# Mutating a nanobody against cytochrome c

The target was cytochrome c from Azoarcus: MRRAHLIALPALLALLGMAQPAQADPRMDYMLHCSGCHRPDGSGAPHAGVPSLVGRMGYFARSAEGRDYLIRVPGTANSPLDHAATARVLNWMMDNFSPAERPAGYQPYTEAEVAEVRANWLSNAADVRMKLVAEMKQHGYPVD

The starting nanobody, numbered sequentially along its chain, was: EVQLVESGGGLVQAGGSLRLSCVASGIDISLYYMAWYRQPPGNERDWVATIFRSLTNYADSVKGRFTVSRDNAKNTLYLQMNSLEPEDTATYYCWDAFPEIWGQGTLVTVSS

Structure prediction before any mutation:
């Protein structure tokens, strides 16, 4: 009867040894690394050349070039976030700022996708954005 | 001009298979999200499957039975439909995300 009490102690210690480290909160990563320019609500400062993400970001995700552009911009590519954290913050931004504009069957960014694309960051991001926006406007999408 | 042209629809018995094709012109389908939709008789158009690069996504009702794929050299999107059920009876449409363009549709009828 008394030996049953000793078995419970090893099981409790085993549970403590299996704790997983917490992942970074992508909302906090956005606030720390992105919101200084894009603001907490994603509105940016369009008059100062920082475009709004709200209702617009998801249209970029409809093409390979646009989806890659969101990784390749210096604010994303050159941030101190690792590839996994970068994927999580991009996914959080997409979900919170532009969910309705995403294509049907949209897939979230992955760490592997970010790692592959990020090395090709853009020194000419404004020119690439202008091209993408012109194509979107040509097809009637409300982006600026 | 962007055009999407579906083919491969027809009459098939329950449990059978069909392969739909969508030939695109005016765009390179490898650069965009592409999808299949279907419209059952008298109903709304429903999303079926999406492909982007190597990534695919499916409606729950078709998972494990349907496979979306593409041949970039032929600029053609495919839908392999296996284990067909009468509920799969619909006009099937090809869709491109950018520009948002629809094909004319191909009718699939699954008899019991």
């Amino acid at each position: 009867m008394r030996r049953a009490h000793l078995i419970a102690l090893p099981a409790l210690l085993a549970l403590l040894g299996m704790a997983q480290p917490a992942q970074a909160d992508p909302r906090m990563d956005y606030m720390l690394h992105c919101s200084g320019c894009h603001r907490p609500d994603g509105s940016g400062a369009p008059h100062a050349g920082v475009p709004s993400l709200v209702g617009r970001m998801g249209y970029f995700a409809r093409s390979a070039e646009g989806r890659d552009y969101l990784i390749r911009v210096p604010g994303t590519a050159n941030s101190p976030l690792d590839h996994a954290a970068t994927a999580r913050v991009l996914n959080w931004m997409m979900d919170n700022f532009s969910p309705a504009e995403r294509p049907a069957g949209y897939q979230p960014y992955t760490e592997a996708e970010v790692a592959e694309v990020r090395a090709n960051w853009l020194s000419n991001a404004a020119d690439v954005r202008m091209k993408l926006v012109a194509e979107m406007k040509q097809h009637g999408y409300p982006v600026d | 001009e962007v055009q999407l042209v579906e083919s491969g629809g027809g009459l098939v018995q329950a449990g059978g298979s069909l392969r739909l094709s969508c030939v695109a012109s005016g765009i390179d389908i490898s650069l965009y999200y592409m999808a299949w939709y279907r419209q059952p008789p008298g109903n709304e158009r429903d999303w079926v499957a999406t492909i982007f690069r190597s990534l695919t996504n499916y409606a729950d009702s078709v998972k494990g039975r349907f496979t979306v794929s593409r041949d970039n050299a032929k600029n053609t999107l495919y839908l392999q439909m296996n284990s067909l059920e009468p509920e799969d009876t619909a006009t099937y449409y090809c869709w491109d995300a950018f520009p948002e363009i629809w094909g004319q549709g191909t009718l699939v009828t699954v008899s019991s």

All structures and outcomes below were predicted computationally, and none was checked by experiment.

Round 1. Phe52→Leu vs. the starting design, the first reference: stronger predicted binding. In the binder's CDR2, the phenylalanine had rested against target Ser63, Ala64 and Arg67, whereas leucine kept only Ala64. Elsewhere, binder Tyr32 gained a hydrogen bond to target Glu135, and target Arg67 now met binder Leu55 and no longer lay near the like charge of binder Arg53. The smaller hydrophobic side chain probably let its neighbours settle better. This design became the reference.

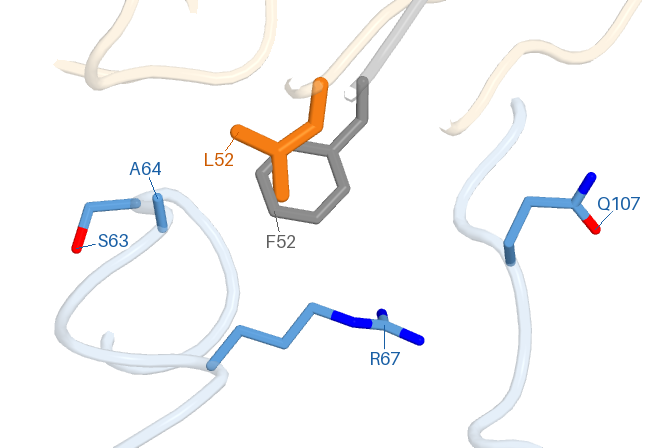
Phe52→Leu, with the old side chain in gray, the new one in orange, and target Ser63, Ala64, Arg67 and Gln107 in blue. Throughout, dashed lines are the polar contacts of just the one model drawn; the text counts only contacts that most of the models share.

Round 2. Status of Asp28→Asn + Ile29→Phe: predicted affinity greatly diminished versus the reference. Neither CDR1 residue had made a steady contact with the target, yet the variant could not be placed reliably. The contacts did not explain this, although a change in loop shape was one possibility. Both mutations were dropped.

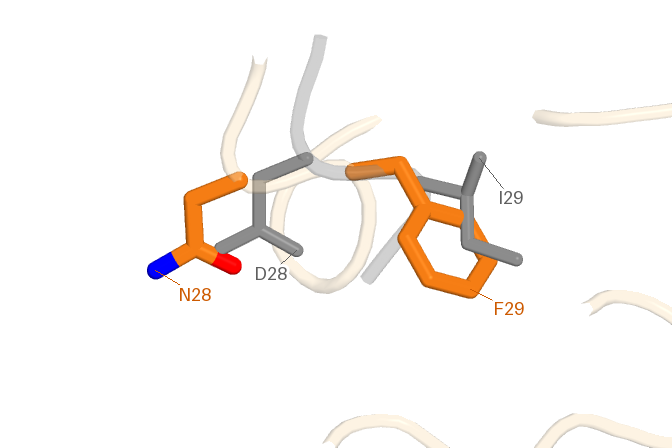
Asp28→Asn + Ile29→Phe, with no target residue near enough to be drawn.

Round 3. Asn57→Asp + Ala97→Ser was predicted to render the binder far less potent at binding than the reference. Asn57 in CDR2 had hydrogen-bonded to the backbone of target Gly105, while Ala97 in CDR3 had used its own backbone to bond to target Arg62 and Tyr141. No dependable binding geometry emerged. A new charge beside the target's backbone may have been costly, but the two mutations were not separated. The reference stood.

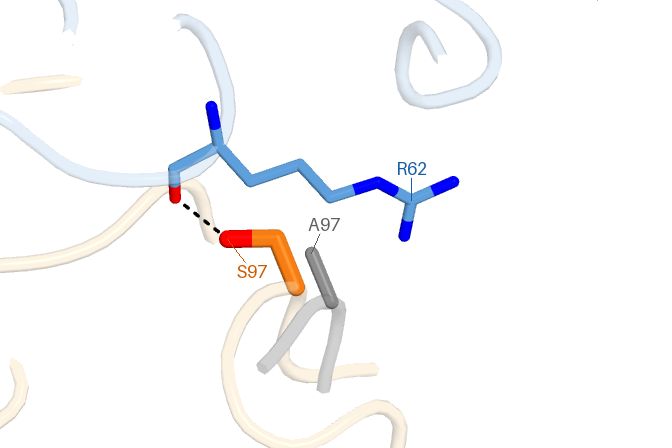
Ala97→Ser beside target Arg62.

Round 4. Ser30→Arg + Leu52→Phe + Ala97→Ser vs. the reference: weaker modelled binding. Arg30 in CDR1 found no steady partner, and the restored Phe52 again touched target Arg67. Ser97 added a hydrogen bond to the backbone of target Arg62 but gave up the one to Tyr141. Binder Tyr32 lost its bond to target Glu135, and binder Tyr33 its backbone pairing with target Arg62, suggesting that the new contacts came at CDR1's expense. Nothing was kept.

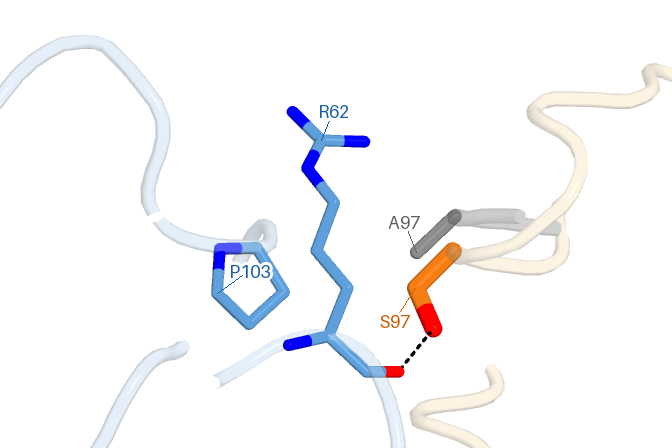
Ala97→Ser with target Arg62 and Pro103.

Round 5. Status of Tyr33→Asp: computed affinity sharply diminished versus the reference. This CDR1 tyrosine had nestled among target Ala61, Arg62, Pro103 and Tyr106, and hydrogen-bonded to Arg67. With aspartate, the complex had no convincing arrangement. Nearby arginines might seem to invite an acid, but a short carboxylate is costly to strip of water and probably could not replace the nonpolar packing. Tyr33 stayed.

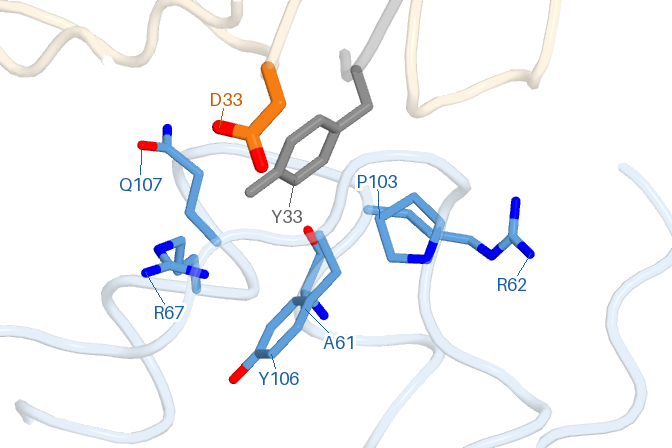
Tyr33→Asp among target Ala61, Arg62, Arg67, Pro103 and Tyr106.

Round 6. Tyr33→Trp + Thr56→Ala was expected to leave the binder less potent at binding than the reference. Trp33 kept the backbone pairing with target Arg62 and extended its packing to Arg67 and Gln107. Ala56 in CDR2 preserved a backbone hydrogen bond to target Gln107. However, binder Tyr32 lost its bond to target Glu135, and binder Leu55 left target Arg67, so the larger ring may have displaced useful contacts. The reference was unchanged.

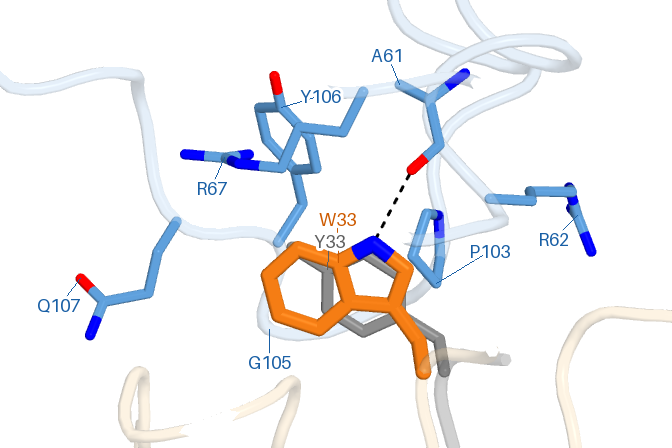
Tyr33→Trp among target Ala61, Arg62, Arg67, Pro103, Tyr106 and Gln107.

Round 7. Tyr32→Gln + Thr50→Ser vs. the reference: much weaker in the prediction. Tyr32 in CDR1 had bridged target Ser63 and Glu135, and glutamine held neither. Thr50 in CDR2 had bonded to the backbone of target Ala104, whereas serine only grazed Gln107. The binder shifted, breaking CDR1's backbone bonds to target Arg62 and Ala64. One or both original side chains apparently helped align it, and both were retained.

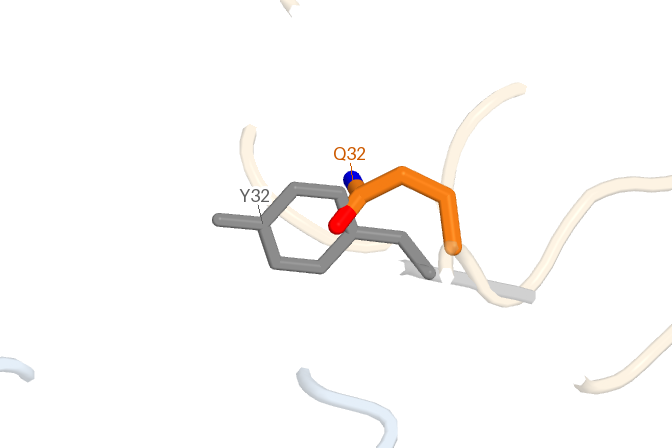
Tyr32→Gln, with the old binder laid onto the new pose and no target residue close enough to be drawn.

Round 8. Status of Leu31→His + Tyr33→Trp + Leu55→Phe: modelled affinity greatly diminished versus the reference. His31 in CDR1 kept the backbone bond to target Ala64, and Trp33 made the same contacts as in round 6. In CDR2, Phe55 lay against target Gln107 and Glu113 instead of Arg67. Both tryptophan variants had thus lost that Arg67 contact and fared poorly, although the contacts did not account for the size of this drop. All three mutations were discarded.

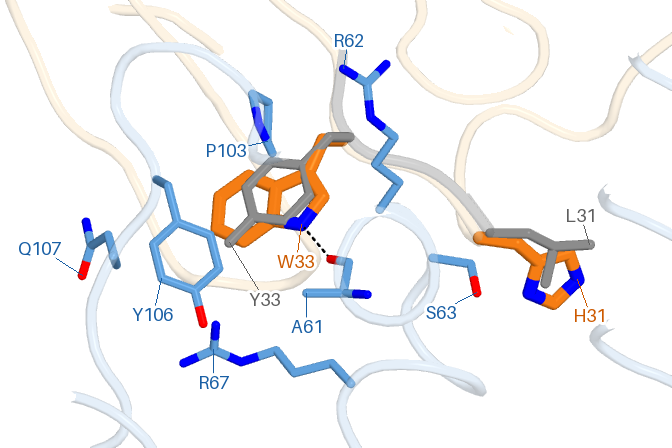
Leu31→His + Tyr33→Trp, with target residues including Arg62, Ser63, Arg67 and Pro103.

Round 9. Leu52→Asp + Asn57→Tyr was computed to make the binder far less potent at binding than the reference. Leu52 had covered target Ala64, and Asn57 had fitted against target Gly105 and Gln107. The variant's position on the target was left uncertain. Charge at a nonpolar contact, or a bulky ring against the target's loop, could each have been responsible. Neither was carried forward.

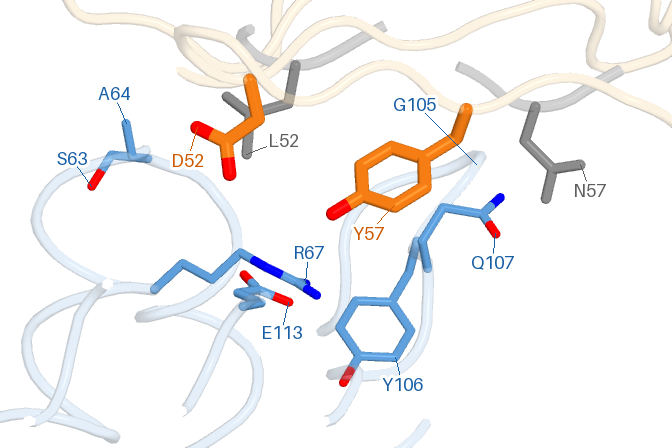
Leu52→Asp + Asn57→Tyr, with target residues including Ala64, Arg67, Gly105 and Gln107.

Round 10. Leu52→Phe + Thr56→Ile + Ala97→Ser vs. the reference: much weaker predicted binding. Phe52 regained target Ser63 and Arg67, Ile56 kept the backbone bond to target Gln107, and Ser97 again lacked the bond to target Tyr141. As in round 4, CDR1 lost its hydrogen bond to target Glu135 and its backbone pairing with Arg62. That repetition cast suspicion on the shared Phe52 and Ser97, without separating them. The reference held.

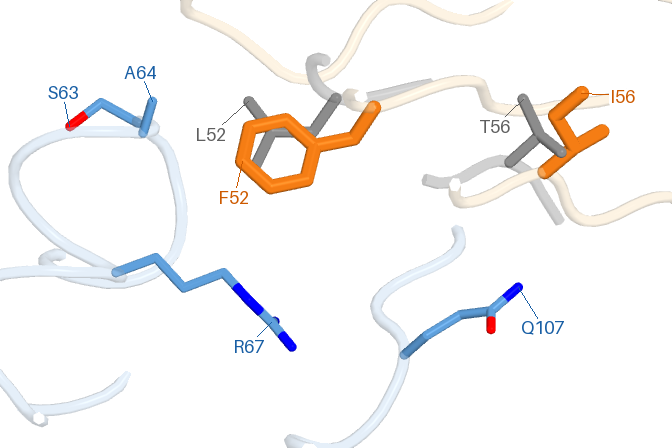
Leu52→Phe + Thr56→Ile with target Ser63, Ala64, Arg67 and Gln107.

Round 11. Status of Tyr32→Ser + Thr56→Ser: expected affinity steeply diminished versus the reference. Neither serine touched the target steadily. The binder moved, and CDR1's backbone bonds to target Arg62 and Ala64 disappeared. The resemblance to round 7 suggested that binder Tyr32 acted as a brace which smaller side chains could not supply, though a second mutation was present each time. Both serines were dropped.

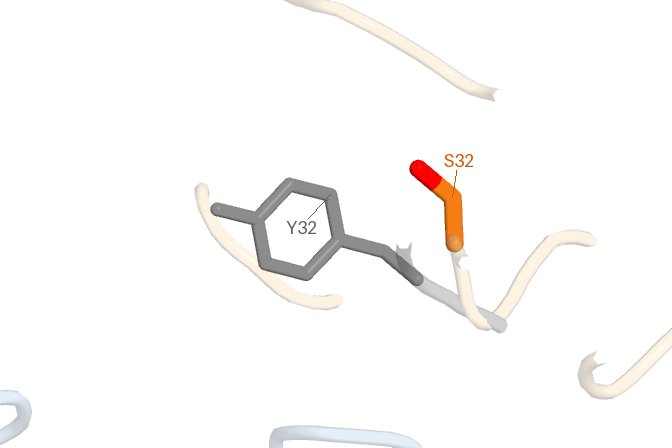
Tyr32→Ser, with the old binder superimposed on the new pose and no target residue within drawing range.

Round 12. Leu52→Ala + Leu55→Ile + Ala97→His was predicted to render the binder much less potent at binding than the reference. The original residues had leaned on target Ala64, Arg67 and Arg62, respectively, and no trustworthy complex was obtained after their replacement. Histidine may have been too large for the alanine's place, while the CDR2 mutations may have loosened hydrophobic packing. None was adopted.

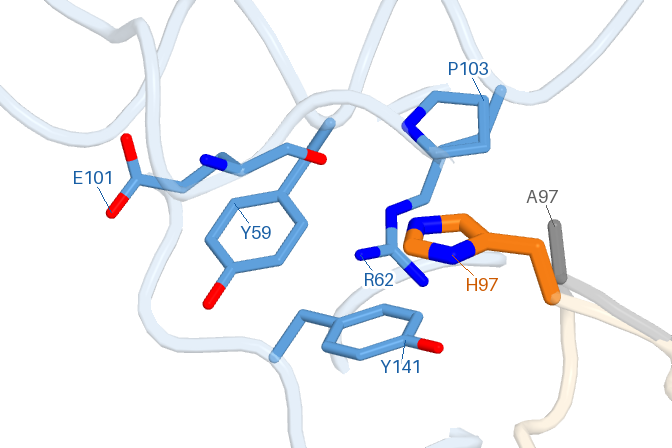
Ala97→His, with the variant laid onto the earlier design's pose, near target Tyr59, Arg62, Glu101, Pro103 and Tyr141.

Round 13. Leu31→Arg + Thr56→Ile vs. the reference: stronger computed binding. Leu31 had engaged the target only through a backbone bond to Ala64. Arginine preserved that bond, and its long, positive side chain added a salt bridge to target Glu135. Ile56 bonded to target Gln107 through its backbone, just as threonine had. The salt bridge was a plausible explanation, but neither mutation was tested alone. Both entered the new reference.

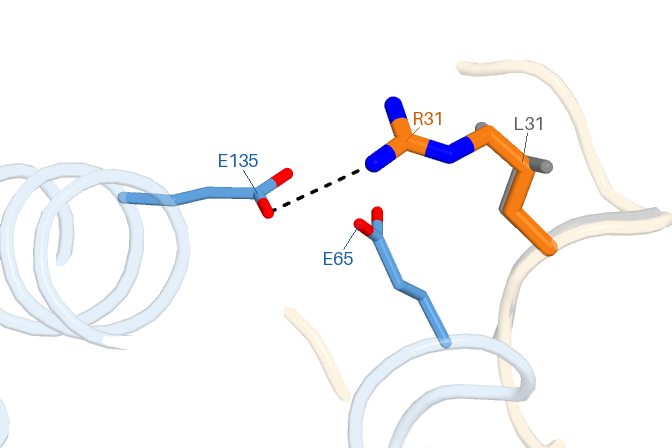
Leu31→Arg with target Glu65 and Glu135.

Round 14. Status of Tyr33→Val: predicted affinity roughly retained from the reference. Valine gave up target Ala61, Tyr106 and the hydrogen bond to Arg67, but kept the backbone pairing with Arg62 and the packing against Arg62 and Pro103. Binder Tyr32 and Phe98 gained packing against target Glu135 and Arg62, respectively. Set beside the aspartate result, this implied that position 33 needed nonpolar surface more than an aromatic ring. With no clear gain, the reference kept tyrosine.

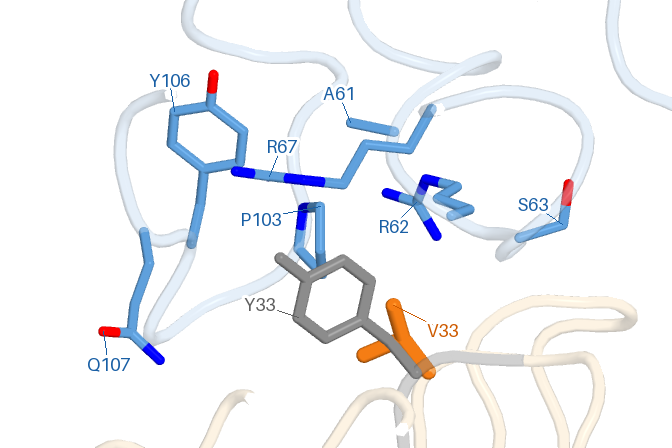
Tyr33→Val among target Ala61, Arg62, Arg67, Pro103 and Tyr106.

Round 15. Ala97→Ser + Pro99→Arg was expected to leave the binder about as potent at binding as the reference. In CDR3, Arg99 kept proline's contact with target His139 and added a salt bridge to Glu135. Binder residues 97 and 100 lost their backbone bonds to target Tyr141, while binder Phe98 acquired one. Gains and losses may have cancelled, and the reference remained as it was.

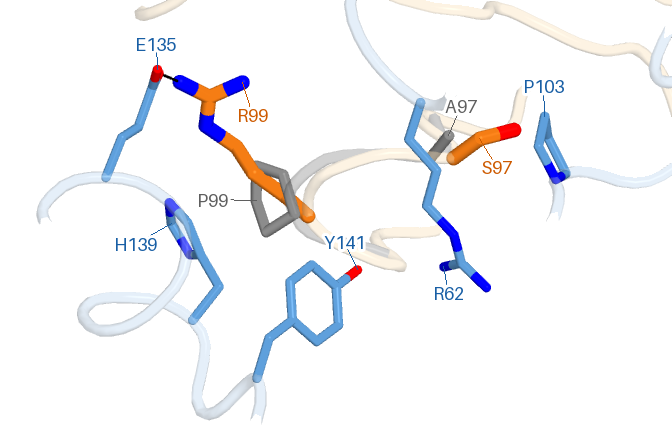
Ala97→Ser + Pro99→Arg with target Arg62, Pro103, Glu135, His139 and Tyr141.

Round 16. Arg31→Lys + Tyr32→Val + Leu52→Asn vs. the reference: far weaker as modelled. Lys31 and Val32 merely brushed target Ala64, and both of their predecessors' links to Glu135 vanished. Asn52 found a hydrogen bond to target Glu113, but the binder had shifted, and its Tyr33 no longer paired with target Arg62. Once more, replacing Tyr32 coincided with a displaced binder. These mutations were set aside.

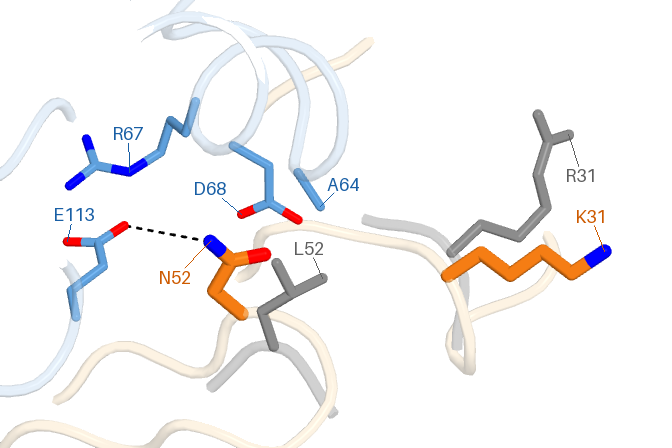
Arg31→Lys + Leu52→Asn, with the old binder laid onto the new pose, near target Ala64, Arg67, Asp68 and Glu113.

Round 17. Status of Ile29→Leu + Ser30→Asp + Ala97→Gly: computed affinity diminished versus the reference. Leu29 made no steady contact, and Asp30 only skimmed target Ala64. Gly97 kept the backbone bonds to target Arg62 and Tyr141 but lost alanine's packing against Arg62, and binder Glu100 lost its bond to target Tyr141. A more flexible CDR3 or a subtly reshaped CDR1 could have been the cause. The reference was kept.

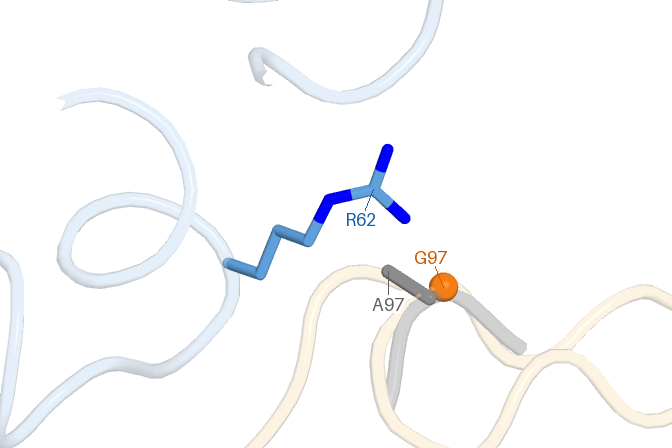
Ala97→Gly beside target Arg62.

Round 18. Ser30→Asp + Tyr33→Val + Pro99→Arg was predicted to render the binder more potent at binding than the reference. Asp30 scarcely reached target Ala64, Val33 held target Arg62 and Pro103, and Arg99 formed a salt bridge with target Glu135 as binder Arg31 lost its own. Binder Phe98 gained packing against target Arg62 and Ser63. Each mutation had appeared before in a variant that brought no gain, so the benefit may have depended on combining them or on shedding their earlier partners. All three were carried forward.

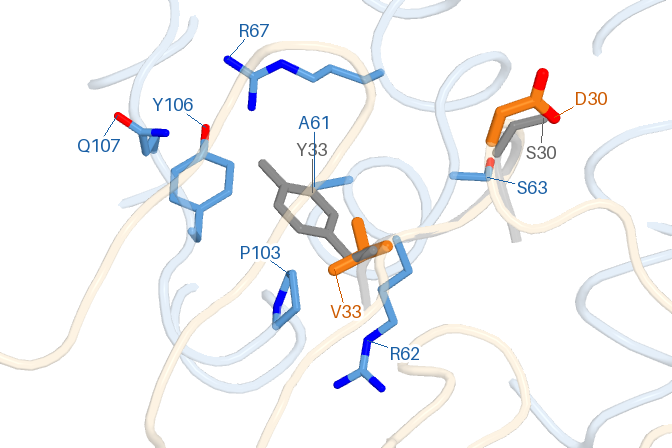
Ser30→Asp + Tyr33→Val, with target residues including Arg62, Ser63, Arg67 and Pro103.

The round 18 design was the best overall, with far stronger predicted binding than the start. It carried Ser30→Asp + Leu31→Arg + Tyr33→Val + Phe52→Leu + Thr56→Ile + Pro99→Arg.

Its sequence was: EVQLVESGGGLVQAGGSLRLSCVASGIDIDRYVMAWYRQPPGNERDWVATILRSLINYADSVKGRFTVSRDNAKNTLYLQMNSLEPEDTATYYCWDAFREIWGQGTLVTVSS

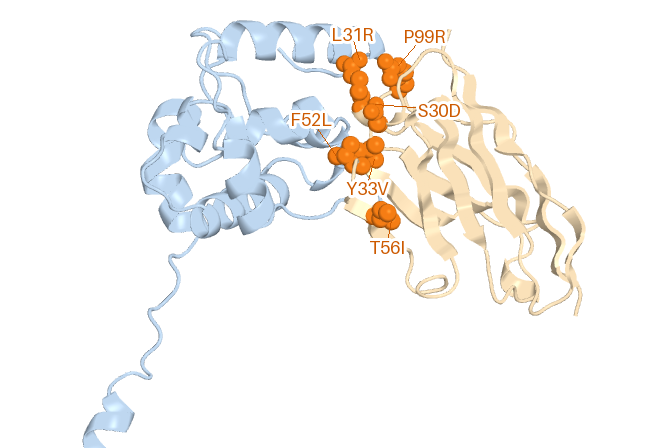
The whole final complex, with the target in pale blue, the binder in pale orange, and side chains that differ from the start as orange spheres.

The predictions favored a binder whose CDR1 backbone, at positions 31 and 33, paired with target Ala64 and Arg62. Between those positions, tyrosine at 32 appeared to maintain the alignment by spanning target Ser63 and Glu135. Position 33 suited valine or tyrosine, both offering nonpolar surface to target Arg62 and Pro103. Long positive side chains fitted the nearby acidic residues: in the final complex, binder Arg31 paired with target Glu65, and binder Arg99 with target Glu135.

In CDR2, the favored designs had moderately sized hydrophobic residues, with Leu52 against target Ser63 and Ala64 and Leu55 against target Arg67. The compact, polar Thr50 and Asn57 bonded to the target's backbone at Ala104 and Gly105, while position 56 worked through its own backbone and accepted isoleucine. In CDR3, a small alanine at 97 was preferred. Binder Trp47 and Phe98 supplied aromatic packing, and binder Arg53 and Glu100 formed salt bridges with target Asp68 and Arg62, although these four were never varied.

The predictions disfavored aspartate at binder position 33 most directly. On evidence from combined mutations, they also argued against replacing Tyr32, altering Ile29, placing tryptophan at 33, or putting aromatic, polar or very small residues at 52. Overall, they favored new contacts that left CDR1's backbone pairing and its link to target Glu135 intact.